The target is a bacterial transcription regulator PadR N-terminal domain-containing protein.

Target sequence: MAARGSKPTAEAIAKAARTARERGADDPAQRRPAGRSMDVFGGEIRRRDIFRLLVLHLIEREDQYGNRLIEEIERITEGVISVNPNTIYPLLRQLEAQGMIKGDWEHPDRRTRRYYSITAAGRREHRRLRAEVEPFLDSVIRSVTLIKHEIYGDAD

Starting binder: EIRRFSPRILELLAEPLGPLFGSRREFDDFAEAFSRAVADRPELSEEERLALFVAASFQYGIDNAYQ

Predicted complex (target, then binder):
């Protein structure tokens, strides 16, 4: 059993994310001005769109419930991405309200789990997000590759 | 000792990762916090630190998706 190799990496990532939040919140000079979107960094893709894509992808593969989505995201990213219930459930409610997914109780007599299946509108949104997010992902991969080649002179 | 990415490498990262952050200042603060957070991992290579930085940026974006 070698699963422990992924844990230290996930802990490092989680620590970095927490430290960044704490540092930004504690610096009064870094506090955001009231109400304006002038602080928005970068293009038309927003970080919640990336999260929406991931969730719709998993639900399109098979019906899902909230806790299973959390477990699946952590598993497929090998612990790199950890999702809080306070983050996943608002997204699921939003997607359901928009008609992208449909929630049904698993069974009235067994559990209170709400299973989500993708709708036709959800499949269209999934395709749209795939197209919009792909250039962002390609840009990240290209930049990391260029940095790697600069540092290591990759001449395989 | 805290290993930081060079200013040039940070510029190359800031553009593609920008959508995960609310501002350039937020990105810069994140980069400093990242360097401090992995300071207790001296066994990490530069390549591993780069990979972790990108991964941590995505976690940061998800954690702050509703901020």
């Amino acid at each position: 059993m070698a699963a422990r190799g992924s844990k230290p990496t996930a802990e490092a990532i989680a620590k970095a994310a927490r430290t960044a939040r704490e540092r930004g919140a504690d610096d009064p000079a870094q506090r955001r001005p009231a109400g304006r979107s002038m602080d928005v960094f970068g293009g038309e893709i927003r970080r919640r769109d990336i999260f929406r894509l991931l969730v719709l992808h998993l639900i399109e593969r098979e019906d899902q419930y909230g806790n299973r989505l959390i477990e699946e995201i952590e598993r497929i990213t090998e612990g790199v991405i950890s999702v809080n219930p306070n983050t996943i459930y608002p997204l699921l409610r939003q997607l359901e309200a928009q008609g992208m997914i449909k929630g049904d109780w698993e069974h009235p007599d067994r559990r209170t789990r709400r299973y989500y299946s993708i709708t036709a509108a959800g499949r269209r949104e999934h395709r749209r997000l795939r197209a919009e997010v792909e250039p962002f992902l390609d840009s990240v991969i290209r930049s990391v590759t260029l940095i790697k080649h600069e540092i290591y002179g990759d001449a395989d | 000792e805290i290993r930081r990415f060079s200013p040039r490498i940070l510029e190359l990262l800031a553009e593609p990762l920008g959508p995960l952050f609310g501002s350039r200042r937020e990105f810069d603060d994140f980069a400093e916090a990242f360097s401090r957070a992995v300071a207790d991992r001296p066994e990490l290579s530069e390549e591993e630190r780069l990979a972790l930085f990108v991964a941590a940026s995505f976690q940061y974006g998800i954690d702050n998706a509703y901020q």

All structures and binding effects here are computed rather than measured, so they may be mistaken.

Trial 1 makes two edits to the binder, P to G at position 16 and A to G at position 37. Together they are predicted to stabilize the complex greatly, and they become the running best. In the binder's first helix, P16 rested against target S139, V140 and S143, whereas G16 makes a backbone hydrogen bond to S143. Glycine may let the helices approach more closely. In the second helix, G37 gives up packing on target K15 and A16. Neither edit can be credited alone.

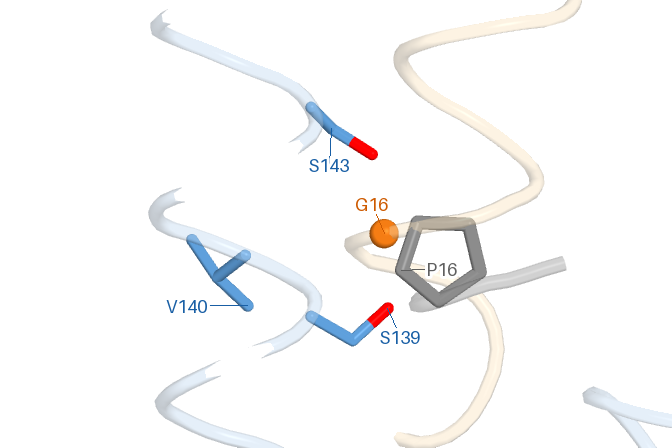
P to G at position 16 beside target S139, V140 and S143, with the old side chain gray, the new one orange and target residues blue. In every panel, a dashed line is a polar contact in that particular model; some don't hold up in repeat predictions, and the text doesn't count them.

Trial 2 changes G to A at position 22 and I to D at position 62. The pair is predicted to destabilize the complex severely. Loop position 22 only grazes the target either way. Binder I62 packed on target F51, but D62 finds no lasting partner, and the binder shifts. A charge is probably a poor substitute beside an aromatic ring.

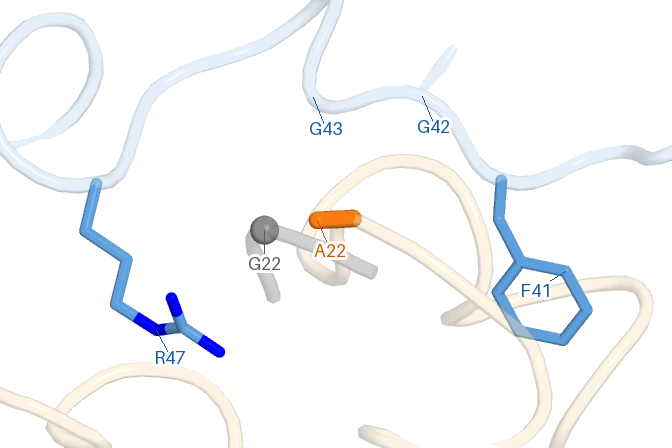
G to A at position 22, near target F41, G42, G43 and R47.

Trial 3 tries Q to Y at position 59 and N to D at position 64, and a large destabilization is predicted. Binder Y59 keeps the contact with target I81 and the hydrogen bond to the S82 backbone, and adds packing on I13. Binder D64 trades a backbone hydrogen bond and packing with target R47 for a salt bridge to R21. Losing the hold on R47 may matter more than these gains.

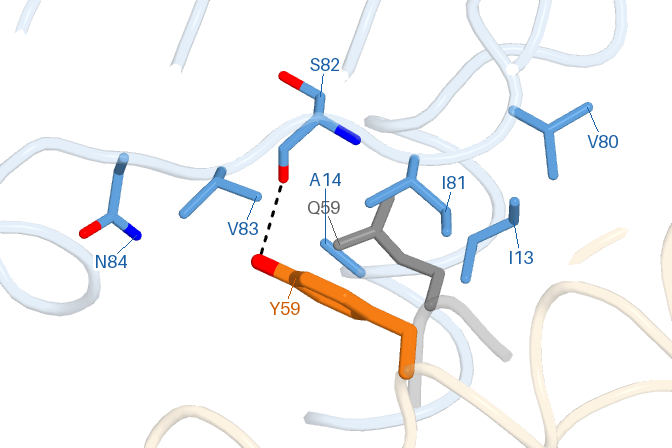
Q to Y at position 59, among target I13, I81, S82 and their neighbors.

In trial 4, E to R at position 26 and L to M at position 52 are predicted to destabilize the complex. Binder E26 formed a salt bridge with target R47, and R26 puts a like charge there instead. Binder M52 loses the packing that leucine had on target T9 and I13. Either could contribute.

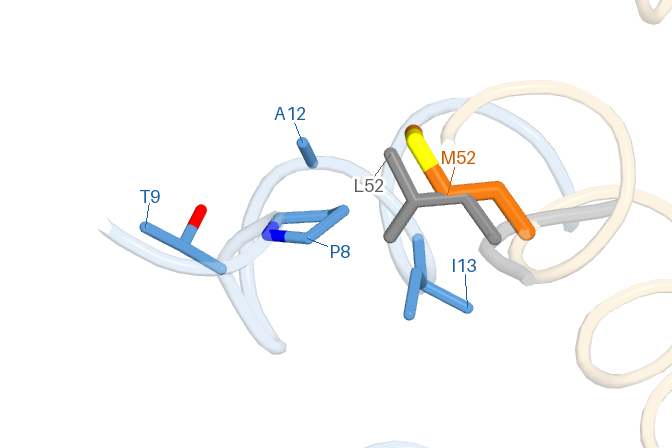
L to M at position 52, near target P8, T9, A12 and I13.

Trial 5 brings L to M at position 17 and A to E at position 51. These are predicted to stabilize the complex, and both join the running best. Binder M17 lies on target V140 as leucine did, and position 51 has no consistent contact before or after. Binder E47 regains a salt bridge to target K148 that was lost in trial 1, but the edited residues' own contacts do not explain the gain.

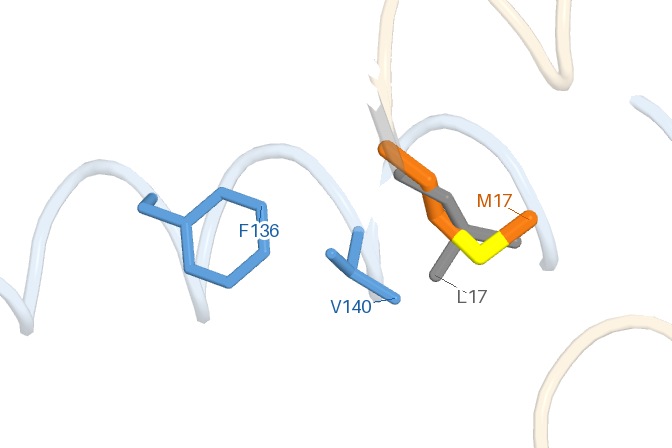
L to M at position 17, beside target F136 and V140.

Trial 6 pairs E to Q at position 26 with N to E at position 64. The predicted destabilization is large. Neutral Q26 cannot keep the salt bridge to target R47, although binder E64 still leans on that arginine. The backbone hydrogen bond between binder P19 and target R47 also disappears. As in trial 4, the acid at position 26 looks useful.

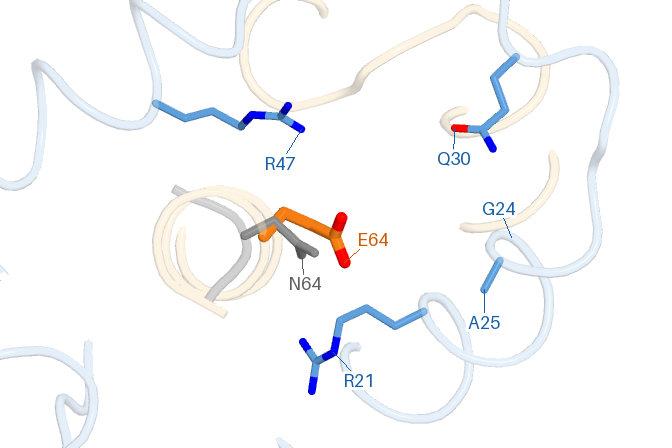
N to E at position 64, with target R21, R47 and nearby residues.

Trial 7 makes the edits G to A at position 37 and Y to F at position 66. Predicted stability is essentially unchanged, so the running best stays. Binder A37 returns to target A16, and F66 moves from target P90 to R48, F51 and L91, while binder D40 loses its salt bridge to target K15. Glycine seems dispensable at position 37, unless the two edits offset each other.

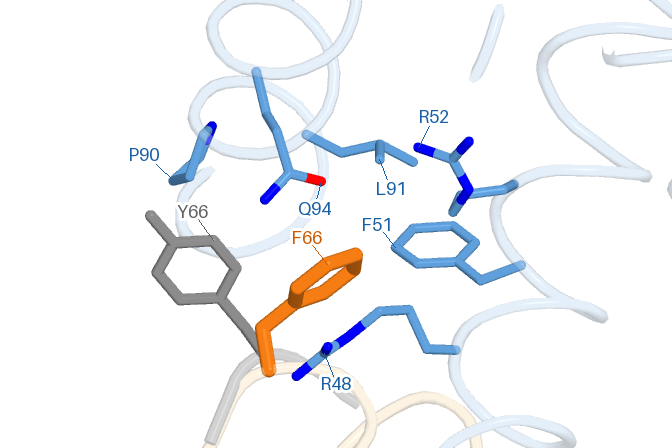
Y to F at position 66, near target R48, F51, P90 and L91.

Trial 8 introduces A to Y at position 56 and G to Q at position 61, which are predicted to destabilize the complex sharply. Both original residues, in the binder's third helix, hardly met the target. Now Y56 presses on target T9, A10 and I13, and Q61 hydrogen-bonds to the backbone of target R46 and R47. However, the binder shifts, and its P19 and L20 lose their backbone bonds to R47. The added bulk probably pushes it out of place.

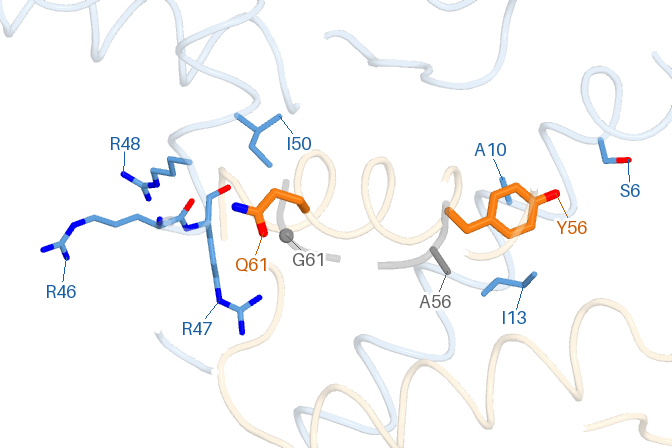
A to Y at position 56 and G to Q at position 61, with target A10, I13, R46 and R47.

In trial 9, R to K at position 41 and Y to D at position 66 leave predicted stability about the same, and neither is kept. Binder R41 touched target P8, and binder Y66 touched target P90. Neither replacement holds a contact, which suggests that these loop interactions contribute little.

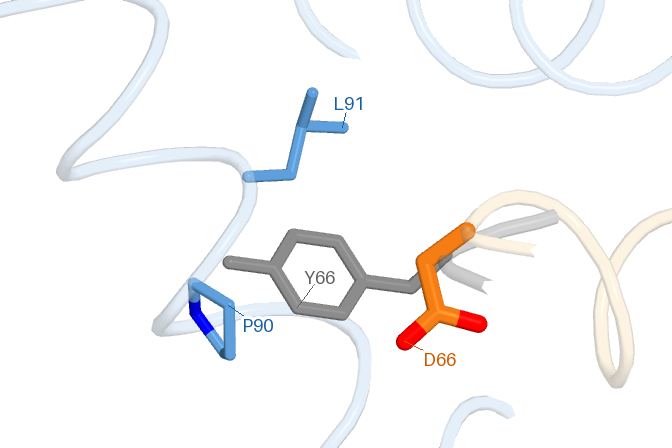
Y to D at position 66, near target P90 and L91.

Trial 10 changes I to V at position 9 and A to D at position 65. The complex is predicted to be strongly destabilized. Binder I9 reached target I147, E150 and I151, while the shorter valine reaches only I147. Binder D65 hydrogen-bonds to the backbone of target R48 but leaves F51. Both edits sacrifice nonpolar packing, a plausible cause.

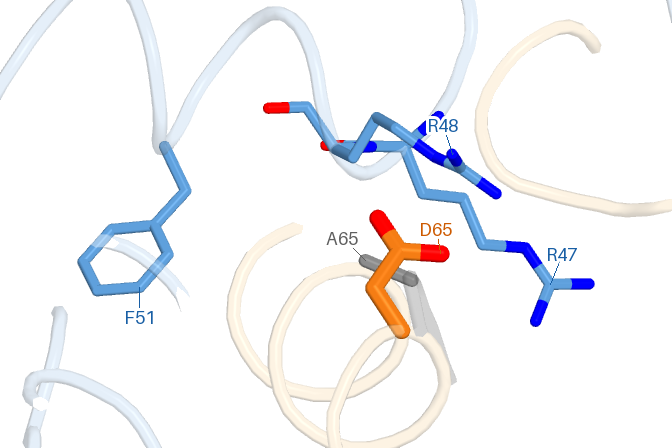
A to D at position 65, beside target R47, R48 and F51.

Trial 11 tests L to V at position 12 and F to L at position 58, and the prediction is a major destabilization. Binder V12 keeps the backbone bond to target S143 but no longer reaches L146. Binder F58 covered target F136, L137 and V140, whereas L58 merely brushes I81. Smaller hydrophobic side chains apparently leave this surface underfilled.

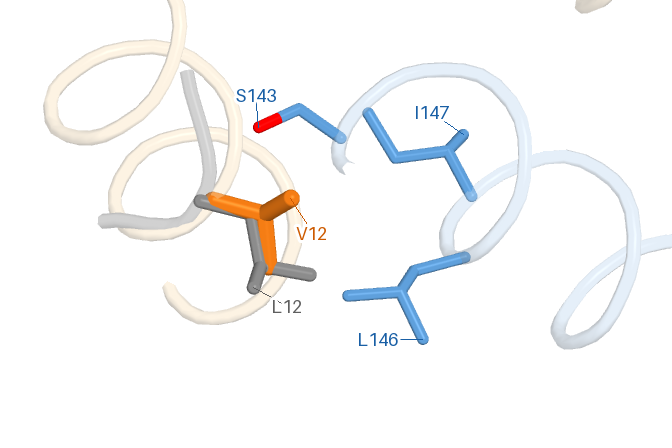
L to V at position 12, against target S143, L146 and I147.

Trial 12 combines S to P at position 23 with F to Q at position 30. A steep destabilization is predicted. Binder S23 had little contact to lose, though proline may constrain its loop, and nearby F21 comes away from target F41. Binder F30 lay over target A20, which polar Q30 scarcely reaches. An exposed alanine probably suits a broad nonpolar partner.

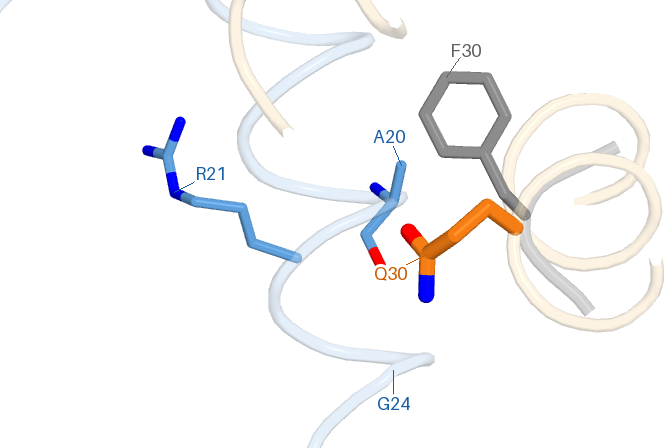
F to Q at position 30, near target A20, R21 and G24.

In trial 13, G to V at position 16 and G to I at position 18 are predicted to destabilize the complex heavily. Binder I18 finds no stable contact. Binder V16 packs on target S139, V140 and S143, but the backbone bonds from binder positions 12 and 16 to S143 vanish. A side chain here may wedge the helices apart.

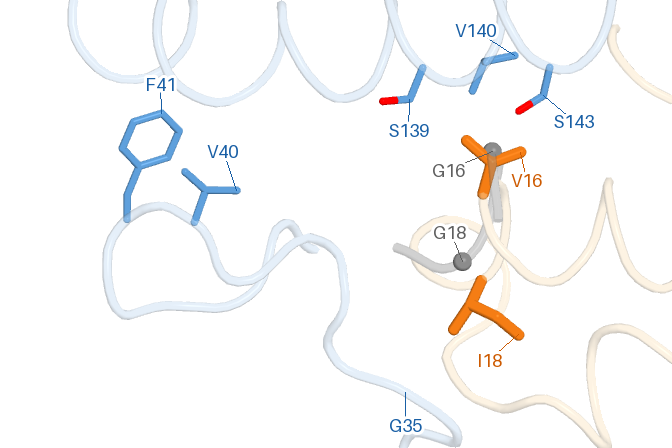
G to V at position 16 and G to I at position 18, with target V40, F41, S139, V140 and S143.

Trial 14 makes the edits I to P at position 2 and Y to D at position 66. No real change in stability is predicted, and the running best stands. Position 2 stays clear of the target, and D66 again lets go of target P90. Both ends of the binder appear tolerant.

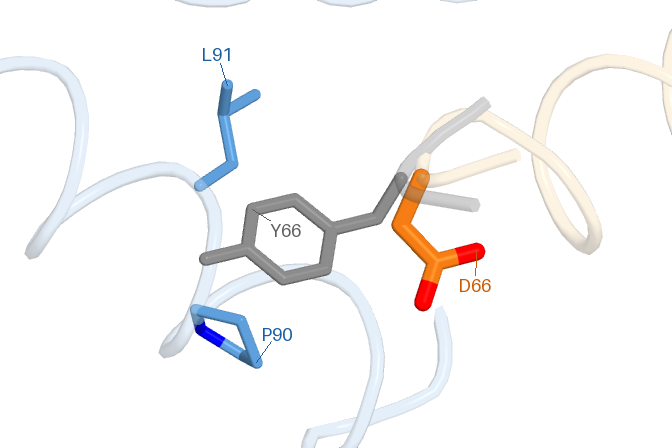
Y to D at position 66, with target P90 and L91.

Trial 15 tries G to I at position 16 and F to W at position 34, with a large predicted destabilization. Binder W34 sits on target A16 just as phenylalanine did. Binder I16 packs on target V140 and S143, and both backbone bonds to S143 are again lost. Proline, valine and isoleucine all appear in designs that trail their glycine counterparts, which suggests that space is tight.

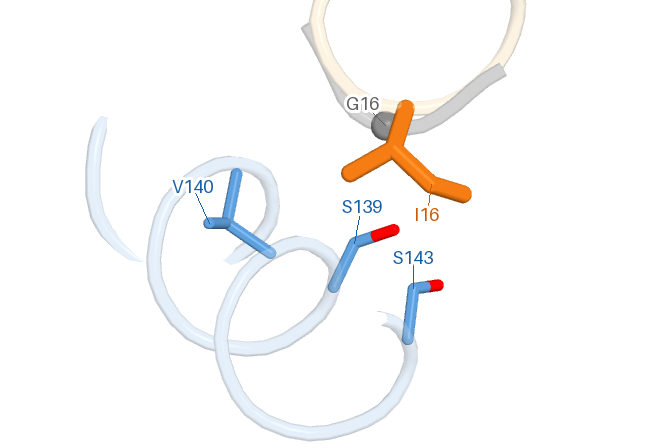
G to I at position 16, facing target S139, V140 and S143.

Trial 16 changes G to M at position 18 and N to E at position 64. Again the complex is predicted to be greatly destabilized. Binder M18 loses glycine's faint contact with target V40 and F41, and binder F21 and R24 also leave F41. Binder E64 touches target R21 and R47 without a salt bridge. Every acid tried at position 64 accompanies a large loss, though always with a second edit.

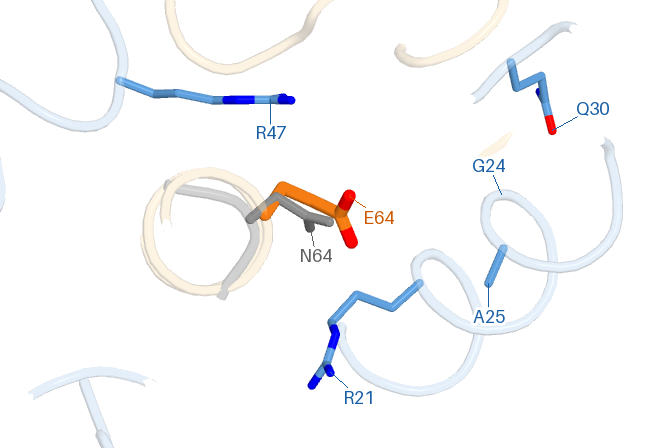
N to E at position 64, near target R21 and R47.

In trial 17, Y to S at position 60 and Y to D at position 66 are predicted to destabilize the complex markedly. Binder Y60 packed on target A20, while serine only skims A17 and R47. Binder D66 once more has no partner. Since that edit was tolerated twice, the loss probably comes from position 60.

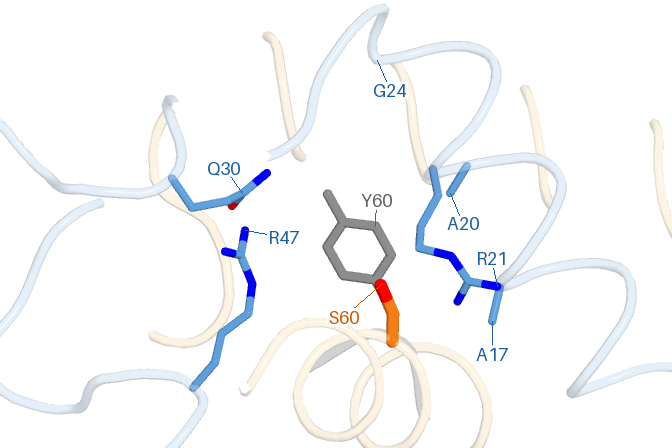
Y to S at position 60, near target A17, A20, R21 and R47.

Trial 18 pairs E to D at position 15 with Y to L at position 60, and the predicted destabilization is severe. Position 15 has only glancing contacts either way. Binder L60 fails to pack on target A20, as serine did, so hydrophobicity alone may not replace the ring's reach.

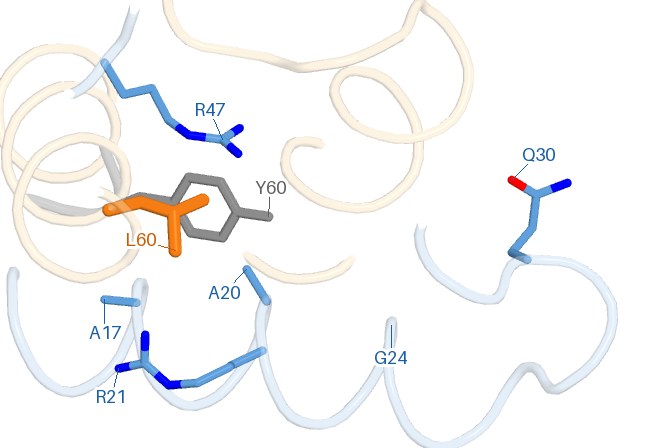
Y to L at position 60, near target A17, A20 and R21.

In trial 19, R to E at position 25 and L to V at position 52 leave predicted stability roughly level, and are not kept. Binder R25 was barely in contact, and E25 makes no lasting contact. Binder V52 loses target T9 but, unlike the earlier methionine, still packs on A12 and I13, which may be enough.

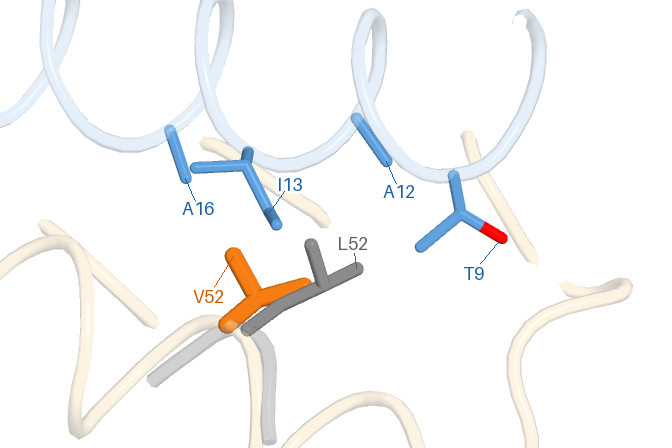
L to V at position 52, beside target T9, A12, I13 and A16.

The overall best comes from trial 5 and is predicted to form a far more stable complex than the starting binder. It carries P to G at position 16, L to M at position 17, A to G at position 37 and A to E at position 51.

Final binder: EIRRFSPRILELLAEGMGPLFGSRREFDDFAEAFSRGVADRPELSEEERLELFVAASFQYGIDNAYQ

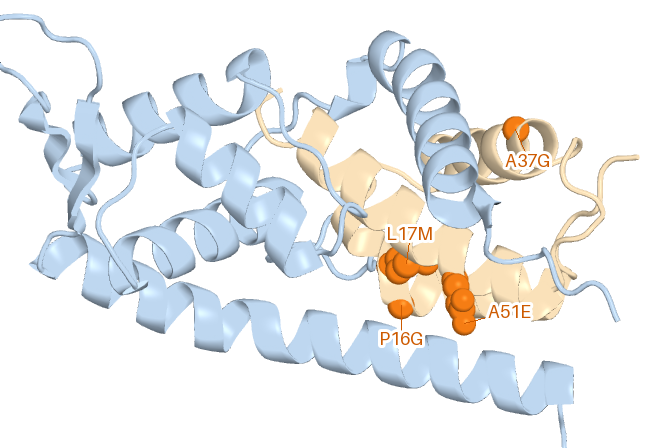
The final complex, with the target pale blue, the binder pale orange and side chains that differ from the start as orange spheres.

The predictions, drawn from paired edits, favor a close fit along the target helix from F136 to I151. That means glycine at binder position 16, beside target S143, and full-sized hydrophobic side chains at binder positions 9, 12 and 58. They favor aromatic rings at binder positions 30 and 60 over target A20, nonpolar residues at 62 and 65 against target F51, and leucine or valine at 52 on target I13. Target R47 is best served by binder E26, N64 and backbone hydrogen bonds from P19 and L20. The models disfavor bulk at binder positions 16, 18, 56 and 61, acids at 62, 64 and 65, and loss of the negative charge at 26, while positions 2, 25, 37, 41 and 66 appear to allow some variation.